Designing an antibody against the FliG C-terminal domain

How does an antibody grip a surface where positive charges, polar amides and aromatic rings lie side by side? Charged and polar groups give up water when buried and need partners in return, while rings need a close fit. That is the problem posed by this site on a flagellar motor switch protein FliG C-terminal domain-containing protein from Bacteriovoracales.

Target sequence: MENNANAENGIFINGKAQIIEMLKFMTAKERATLLKNVRMRNPSLAKELYAESITFETIYSLDQVDLAQIIQFVKGPIMGVALKTAPAEFQRKMLQSCPREYAEEAYTYLTKNLGGNEERDVTRAQKRVSDTIVALNNRGRISL

Starting antibody Fv: VH: EVQLQESGPSLVKPSQTLSLTCSVTGDFSRKEAWSWIRKFPGNKLEYMGYISHNGDADYHPSLKSRISITRDTSKNQHYLQLSSVTTEDTATYYCANSQLAYWGEGTLVTVSA VL: DIVLTQSPATLSVTPGDSVSLSCRASQSVGNNLHWYQQKSHESPRLLIKYASQSVSGIPSRFSGSGSGTDFTLSINSVETEDFGMYFCQQEDLETTTFGGGTKLEIK

In silico complex, binder last:
């Protein structure tokens, strides 16, 4: 297993990116099967591919018990920023599902004008949320 | 209720690999992640790492070069291997779930010539 | 790394006394701090989760308070079975650490 000659010159980067995009569109069963096979040869790569296949949009499918776990590890301001691009229906459901103080803090940042770097700030906040989802699933605290 | 039980040798020589098994019984989620913790003489606890339901492991940075945690889902067992042990690895070793709510009884491992 | 400092290292009391055990974190952990009891020759036992939440099967004389960096475990009217070690534990998604412990012993 060795050094894949394609890994060093952008071809591997493009191939990995394509695999990551494929994983996002696979069923959970298909994704698990592919990643099991990768893990047999390269556990580190399988772990990375799994983490990259989980996006912020995964939060839309989580139940209230799982959302309660996430808010223990994502501060209200960060969640508020992350929610800026979420559908209004989900924004409302998320804020109604949180303790009042958390929801007020998140709403403050959801509605706050972040200025010229807003796209970057939203992307960073959403990455924080998706990383939290991956970590909690790996620890068995939520189930994807 | 879930029950955990550690097993393995109680005496290991320096430079050898410490190998322990945790057997899990009772009602538990198949999505559960399992952890190893050790307690040194002097009552210091150290979290060693966990293995996820997918088989992905994560380890304490100080142990990364010599620790392996694996699992056999069909036997409801998970395993700790710690290579190149020294007398400083003498401790009571516990397995637990990742929330650290359910713990095994612990097994004392002494590393001595 | 987050360091948890417990004080005092040893607390000597008479059964019936009420006591407070301290845990201070080197940086904020929100409410992600948990308390454990460990008696001699036993495994750790979870007493309080998320700073102040009760755990099923734990006597009501145990309670927790605090947030951020300063946390307290209170034992109202210590009983003889309460003597032993007490540890705080934090979880952040990257690390899990324990405090050095407080020994609760009979005076």
């Amino acid at each position: 297993m060795e050094n894949n000659a394609n890994a060093e010159n952008g071809i591997f980067i493009n191939g990995k990116a394509q695999i990551i995009e494929m994983l996002k569109f696979m069923t959970a069963k298909e994704r698990a099967t592919l990643l099991k096979n990768v893990r047999m040869r390269n556990p580190s790569l399988a772990k990375e591919l799994y983490a990259e296949s989980i996006t912020f949009e995964t939060i839309y499918s989580l139940d209230q018990v799982d959302l309660a776990q996430i808010i223990q590890f994502v501060k209200g301001p960060i969640m508020g920023v992350a929610l800026k691009t979420a559908p209004a229906e989900f924004q409302r459901k998320m804020l109604q599902s949180c303790p009042r103080e958390y929801a007020e803090e998140a709403y403050t940042y959801l509605t706050k004008n972040l200025g010229g770097n807003e796209e970057r700030d939203v992307t960073r906040a959403q990455k924080r949320v998706s990383d939290t989802i991956v970590a909690l699933n790996n620890r068995g605290r939520i189930s994807l | 209720e879930v029950q955990l039980q550690e097993s393995g040798p109680s005496l290991v020589k320096p430079s050898q690999t410490l190998s322990l098994t945790c057997s899990v019984t009772g009602d538990f989620s198949r999505k559960e992640a399992w952890s190893w913790i050790r307690k040194f003489p002097g009552n210091k606890l150290e979290y060693m790492g966990y293995i996820s339901h997918n088989g992905d492991a994560d380890y304490h940075p100080s142990l990364k070069s010599r620790i392996s945690i694996t699992r056999d889902t069909s036997k409801n067992q998970h395993y700790l291997q710690l290579s190149s042990v020294t007398t400083e690895d003498t401790a009571t070793y516990y397995c637990a779930n990742s929330q650290l709510a359910y713990w095994g009884e612990g097994t004392l491992v002494t590393v001595s010539a | 790394d987050i360091v948890l400092t417990q004080s005092p290292a040893t607390l000597s009391v008479t059964p019936g006394d009420s006591v407070s055990l301290s845990c201070r974190a080197s940086q904020s952990v929100g409410n992600n701090l948990h308390w454990y009891q460990q008696k001699s020759h036993e495994s750790p036992r979870l007493l309080i989760k998320y700073a102040s939440q009760s755990v099923s099967g734990i006597p009501s004389r145990f309670s927790g308070s605090g947030s951020g960096t300063d946390f307290t475990l209170s034992i109202n009217s210590v009983e003889t079975e309460d003597f032993g070690m007490y540890f705080c534990q934090q979880e952040d998604l990257e690390t899990t650490t324990f405090g050095g412990g407080t020994k609760l012993e009979i005076k």

All structures and binding changes here come from computer prediction, and none was measured at the bench. Binder residues are marked VH or VL, and numbering runs sequentially along each chain. Each trial mutates the current lead, initially the starting antibody, and is compared with it.

Trial 1. VH A33 rests against target R139, VL T96 hydrogen-bonds to that arginine, and VH D58 forms a salt bridge with target K47. Can you tell whether VH A33H, VH D58W and VL T96W improve or worsen predicted binding?

Result: They worsen it greatly. No reliable bound arrangement emerges, so the new contacts are unknown. The larger rings may crowd the interface, and tryptophan cannot replace an acid's charge.

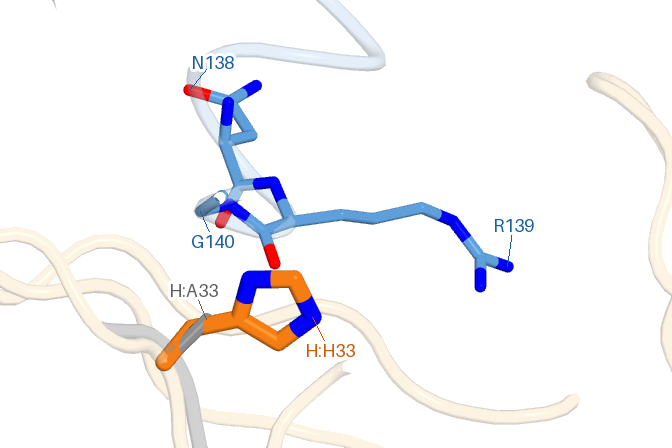
VH A33H overlaid on the earlier design's pose near target N138, R139 and G140, with the old side chain gray, the new one orange and target residues blue. Only one of the repeated predictions is pictured each time, with dashes for its possible hydrogen bonds; the text goes by what most predictions agree on, which may be fewer bonds.

Trial 2. The backbone of VH N54 hydrogen-bonds to target R39, VH D58 pairs with target K47, and VL N31 hydrogen-bonds to target Q72. What is the computed verdict on VH N54L, VH D58E and VL N31K?

Result: Indifferent, with no real change predicted. Leucine keeps the backbone bond and adds packing against target Y50, glutamate preserves the salt bridge, and lysine finds no lasting partner. The gain and loss may cancel, or both may be minor.

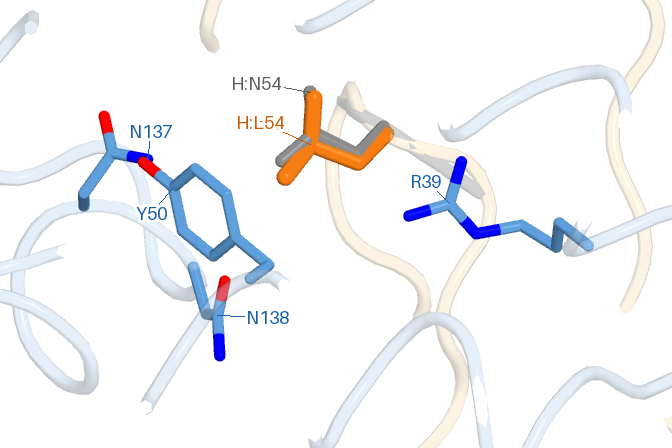
VH N54L with target R39, Y50, N137 and N138.

Trial 3. VH Q99 lies against target R141, VL L93 contacts target F73, T132, A135 and L136, and VL T96 hydrogen-bonds to target R139. If you introduce VH Q99W, VL L93W and VL T96S, does predicted binding go down?

Result: Yes, it drops. VH W99 still meets target R141, but VL W93 trades target F73 and L136 for D131, and VL S96 loses steady contact. These losses may outweigh the new bonds that other residues make to target R139.

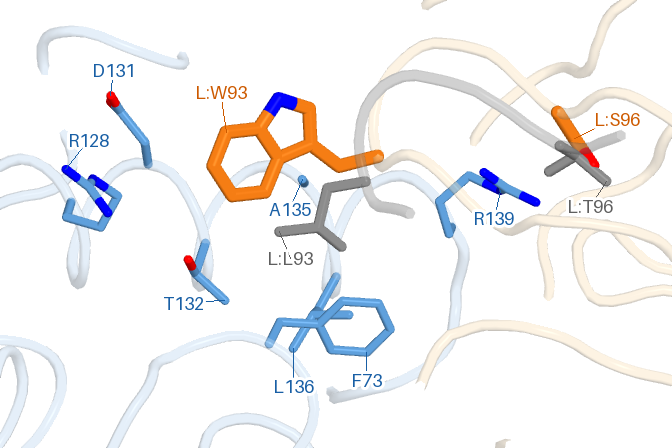
VL L93W and T96S with target F73, R128, D131, T132, A135, L136 and R139.

Trial 4. VH D58 pairs with target K47, VH Q99 touches target R141, and VL G30 has no stable contact. Do VH D58E, VH Q99S and VL G30D improve or worsen modelled binding?

Result: Neither; the prediction is neutral. Both VH positions keep their partners, and VL D30 gains a salt bridge to target K75. Elsewhere some contacts form while others vanish, including the backbone bond from VH A57 to target K47, which may offset the new charge pair.

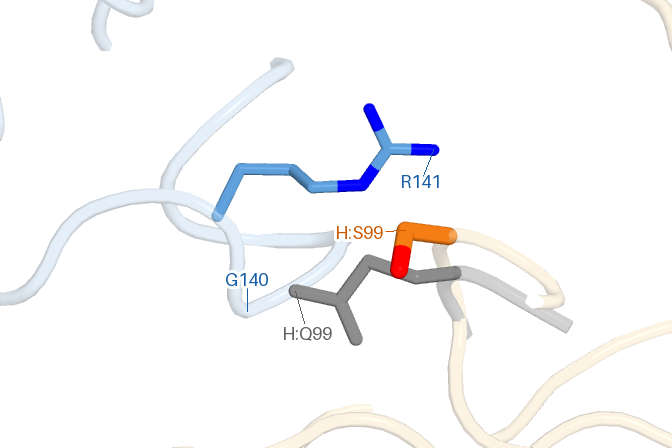
VH Q99S with target G140 and R141.

Trial 5. VH N54 bonds through its backbone to target R39, VH D58 pairs with target K47, and VL G30 lacks a partner. What is the verdict on combining VH N54L, VH D58E and VL G30D?

Result: Indifferent, with predicted binding about the same. Leucine reaches target Y50 and the acids pair with target K47 and K75, while bonds around target R139 rearrange. Extra surface salt bridges may barely repay the cost of displacing water.

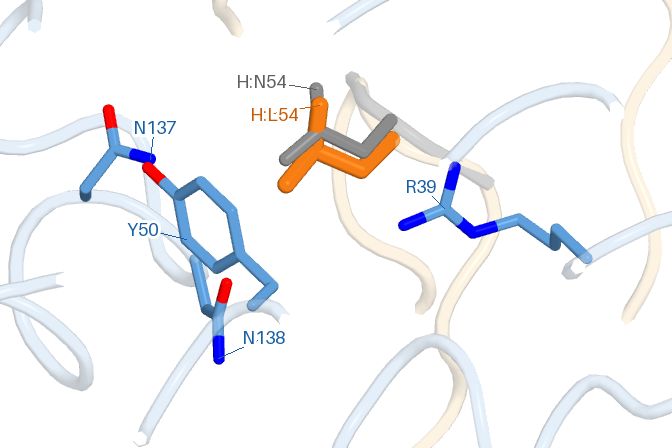
VH N54L beside target R39, Y50, N137 and N138.

Trial 6. VH Q99 leans on target R141, VL D92 only grazes target R139, and VL T96 hydrogen-bonds to that same arginine. If you introduce VH Q99E, VL D92T and VL T96I, does predicted binding fall?

Result: No, it goes up, and this variant becomes the current lead. VH E99 still leans on target R141, and VL I96 has no steady contact. Target R139 gains backbone hydrogen bonds from VL T92 and L93 and a salt bridge with VL E91, although VL L93 loses some packing. Better pairing of this arginine may explain the gain, but no single mutation can be credited.

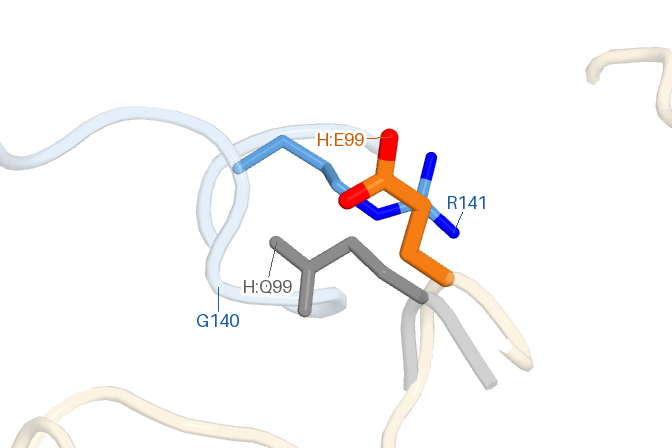
VH Q99E with target G140 and R141.

Trial 7. VH N54 now just brushes target R39 and N138, VH D56 forms a salt bridge with target R39, and VH E99 touches target R141. Can you tell whether VH N54D, D56Y and E99Y help or harm predicted binding?

Result: They harm it. VH D54 pairs with target K47, while VH Y56 and Y99 rest on target K47 and R141 respectively. The bridge to target R39 is gone, as is the VH A57 backbone bond to target K47, and the new pairing apparently cannot compensate.

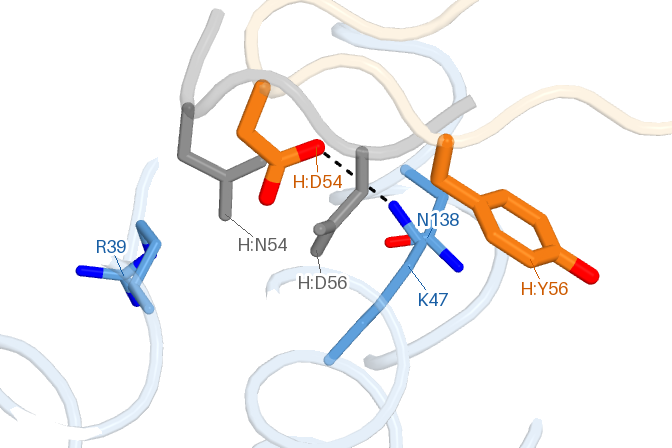
VH D56Y and N54D with target R39, K47 and N138.

Trial 8. VL N32 contacts target Q72 and F73, hydrogen-bonding to the glutamine's backbone. VL E91 touches target F73 and bridges target R139 and R141, while VL L93 meets target R128, D131 and R139. What is the verdict on VL N32S, E91K and L93P?

Result: Unfavorable, with far weaker binding predicted. The complex cannot be modelled with confidence. Plausibly, lysine is repelled by the arginines that glutamate attracted, and proline may distort the loop.

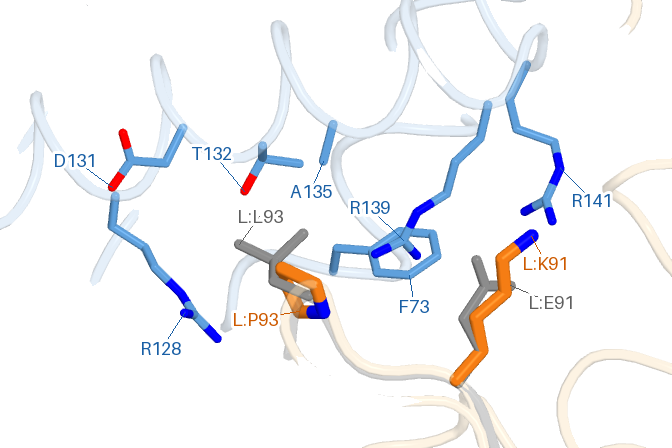
VL L93P and E91K overlaid on the earlier design's pose, with target residues including F73, D131, R139 and R141.

Trial 9. VH D58 pairs with target K47, VH L100 makes no lasting contact, and VL N32 touches target Q72 and F73 while bonding to the former's backbone. If you introduce VH D58E, VH L100G and VL N32L, does predicted binding go down?

Result: No, it rises, and all three mutations join the current lead. VH E58 keeps the bridge, VH G100 stays off the target, and VL L32 retains the packing without the hydrogen bond. Elsewhere, VL Y50 reaches target F73, VH Y50 bonds to target R139, and VH K31 bonds to the backbone of target L144, though VH S98 loses a bond. Leucine may suit the nonpolar phenylalanine ring, and glycine may let its loop resettle; their effects are not separated.

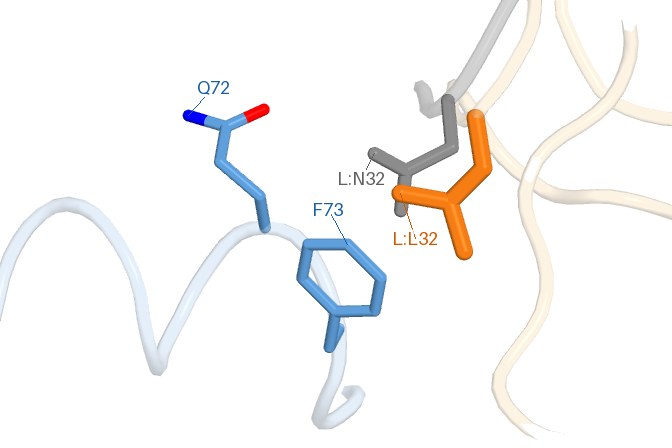
VL N32L with target Q72 and F73.

Trial 10. VL Y50 hydrogen-bonds to target Q69 and lies against target Q72 and F73. VL E91 bridges target R139 and R141, and VL L93 contacts target F73, D131, T132 and R139. Do VL Y50H, E91Y and L93E improve or worsen expected binding?

Result: They worsen it sharply, leaving no trustworthy picture of the contacts. Likely liabilities are removing the acid between the arginines and placing a new one near the acidic target D131.

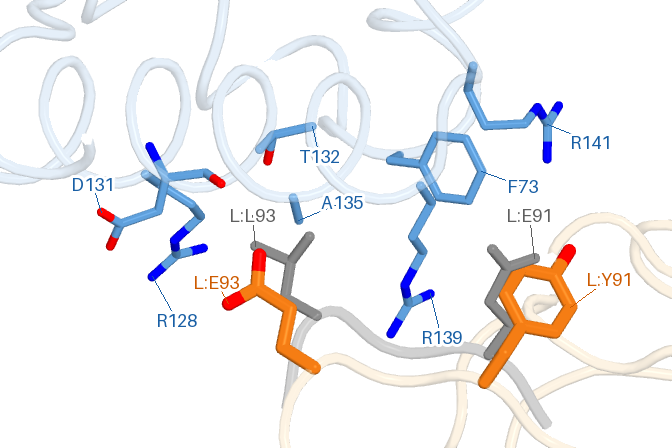
VL L93E and E91Y with target residues including F73, D131, R139 and R141.

Trial 11. VH A33 touches target R139, VL L32 covers target Q72 and F73, and VL E94 has no regular partner. What is the verdict on VH A33S, VL L32N and VL E94Q?

Result: Unfavorable, with much weaker computed binding. Serine and asparagine bond to the backbones of target N138 and Q72 respectively, and VL Q94 remains unengaged. However, VH Y50 and S98 lose hydrogen bonds to target R139 and R141. The new polar contacts seem a poor exchange for that hold on the arginines.

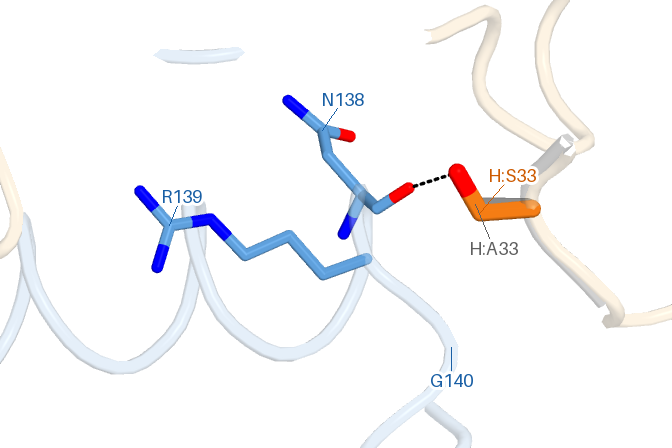
VH A33S with target N138, R139 and G140.

Trial 12. VH D56 pairs with target R39 and touches target K47, VH E99 meets target R141, and VL Y50 contacts target Q69, Q72 and F73. If you introduce VH D56E, VH E99S and VL Y50E, does predicted binding drop?

Result: Yes, steeply. VH E56 keeps its contacts, but VH S99 disengages. VL E50 gains a salt bridge to target R141 while giving up target Q69 and F73. Losing the aromatic packing, along with VH hydrogen bonds to target R139 and R141, may cost more than the added charge returns.

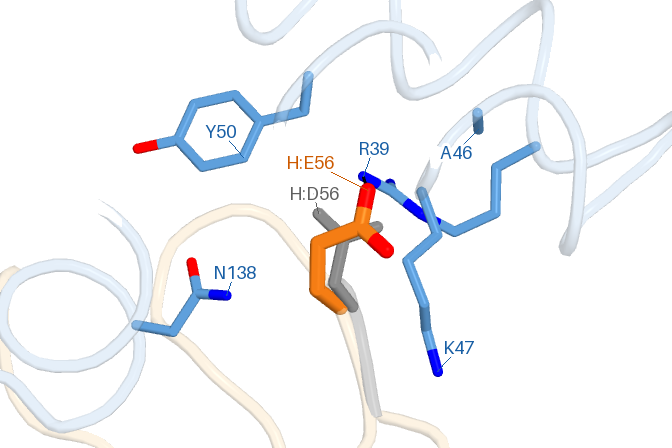
VH D56E with target R39, A46, K47, Y50 and N138.

Trial 13. VH A33 sits against target R139, VH H53 skims target N137, and VL E94 has no steady contact. Can you tell whether VH A33V, VH H53Y and VL E94Q strengthen or weaken modelled binding?

Result: They weaken it greatly. Valine touches target R139 and G140, tyrosine only skims target N137 and L144, and glutamine stays free. VH Y50 loses its bond to target R139, suggesting that even modest added bulk nearby disturbs this arginine.

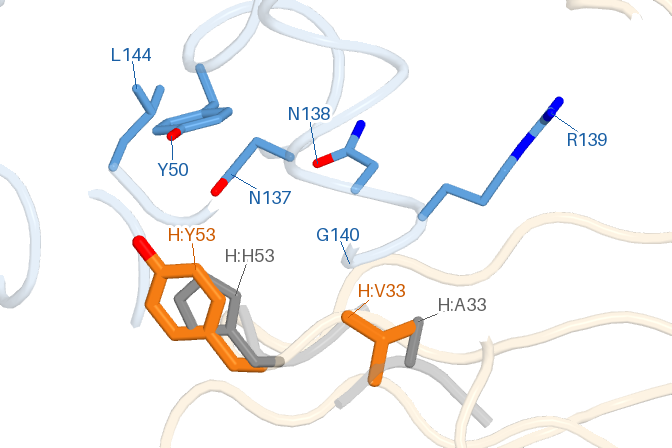
VH A33V and H53Y with target Y50, N137, N138, R139, G140 and L144.

Trial 14. VH N54 bonds through its backbone to target R39, VH E99 touches target R141, and VL I96 now rests on target R139. What is the verdict on VH N54L, VH E99A and VL I96T?

Result: Indifferent, with no real change expected. Leucine keeps the backbone bond and adds target Y50, alanine scarcely reaches target R141, and threonine makes no stable contact. The bond from VH Y50 to target R139 disappears here too, so its loss alone is unlikely to explain the drops in other trials.

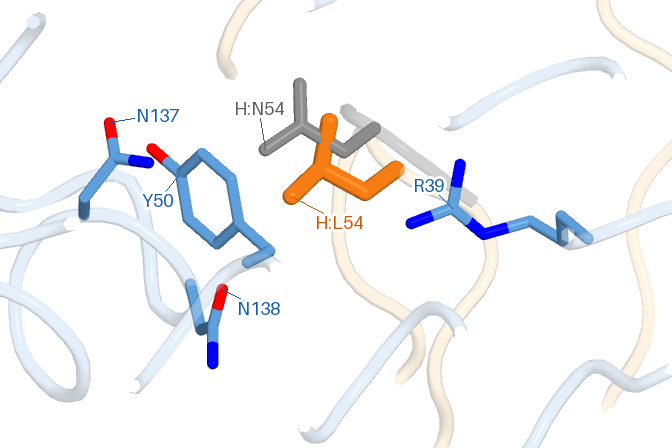
VH N54L among target R39, Y50, N137 and N138.

Trial 15. VH G55 grazes target R39, VL Y50 contacts target Q69, Q72 and F73, and VL E91 bridges target R139 and R141. If you introduce VH G55L, VL Y50L and VL E91G, does predicted binding go down?

Result: Yes, by a long way, and no dependable binding geometry is found. Removing both the acid and the aromatic ring probably strips away central contacts, while replacing the VH glycine may strain its loop.

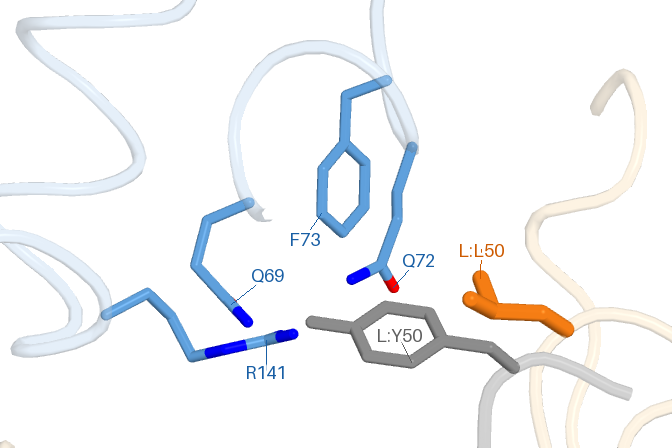
VL Y50L with target Q69, Q72, F73 and R141.

Trial 16. VH D56 pairs with target R39, VL L32 and Y50 both lie against target Q72 and F73, and the tyrosine also bonds to target Q69. Do VH D56T, VL L32M and VL Y50R improve or worsen computed binding?

Result: They make it far worse. Methionine preserves the packing, but threonine only brushes target R39, K47 and N138, and arginine hardly reaches target Q69. The missing salt bridge and tyrosine contacts are the likeliest causes.

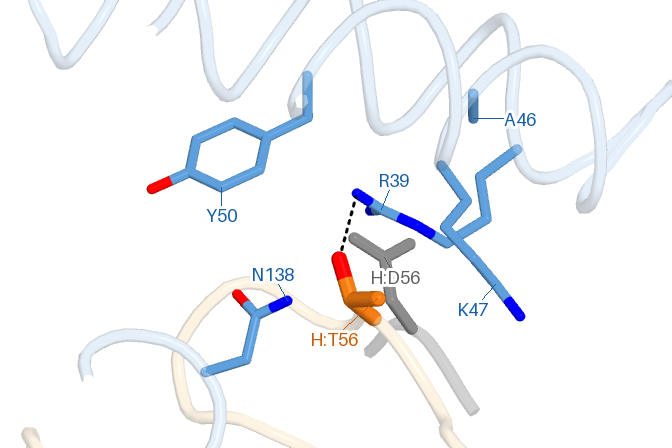
VH D56T with target R39, A46, K47, Y50 and N138.

Trial 17. VH E99 touches target R141, VL L32 covers target Q72 and F73, and the VL T92 backbone bonds to target R139. What is the verdict on VH E99H, VL L32W and VL T92A?

Result: Unfavorable, with far weaker binding predicted. Histidine adds a bond to the backbone of target G140, tryptophan extends to target Q69 and L136, and alanine keeps the backbone bond while touching target F73. Some VH contacts with target R139 and R141 are lost, but the contacts do not clearly explain so large a fall.

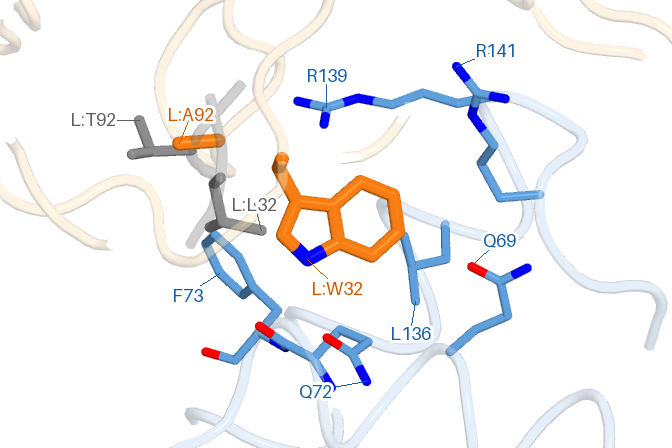
VL L32W and T92A with target Q69, Q72, F73, L136, R139 and R141.

The best design overall comes from trial 9. It carries VH D58E, Q99E and L100G with VL N32L, D92T and T96I. Its interface is modelled with confidence, and it is predicted to bind far better than the start.

Final sequence: VH: EVQLQESGPSLVKPSQTLSLTCSVTGDFSRKEAWSWIRKFPGNKLEYMGYISHNGDAEYHPSLKSRISITRDTSKNQHYLQLSSVTTEDTATYYCANSEGAYWGEGTLVTVSA VL: DIVLTQSPATLSVTPGDSVSLSCRASQSVGNLLHWYQQKSHESPRLLIKYASQSVSGIPSRFSGSGSGTDFTLSINSVETEDFGMYFCQQETLETITFGGGTKLEIK

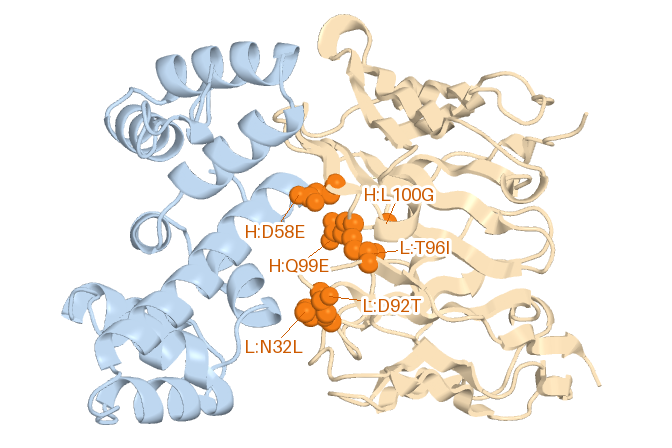
The whole final complex, with the target pale blue, the binder pale orange and side chains that differ from the start as orange spheres.

The predictions favor a binder that surrounds target R139 and R141, with an acid at VL 91, backbone hydrogen bonds from VL 92 and 93, a small alanine at VH 33, and support from VH Y50 and S98. Around target Q72 and F73, they favor tyrosine at VL 50 and leucines at VL 32 and 93. Facing target R39 and K47, they favor aspartate at VH 56 and either acid at VH 58. VH 54, VH 99 and VL 96 appear more tolerant.

Because mutations came in groups, these preferences are inferences. They argue against removing the VL 91 acid, replacing the VL 50 tyrosine, enlarging VH 33 or putting tryptophan at VL 32 or 93, even when the change offers a new contact.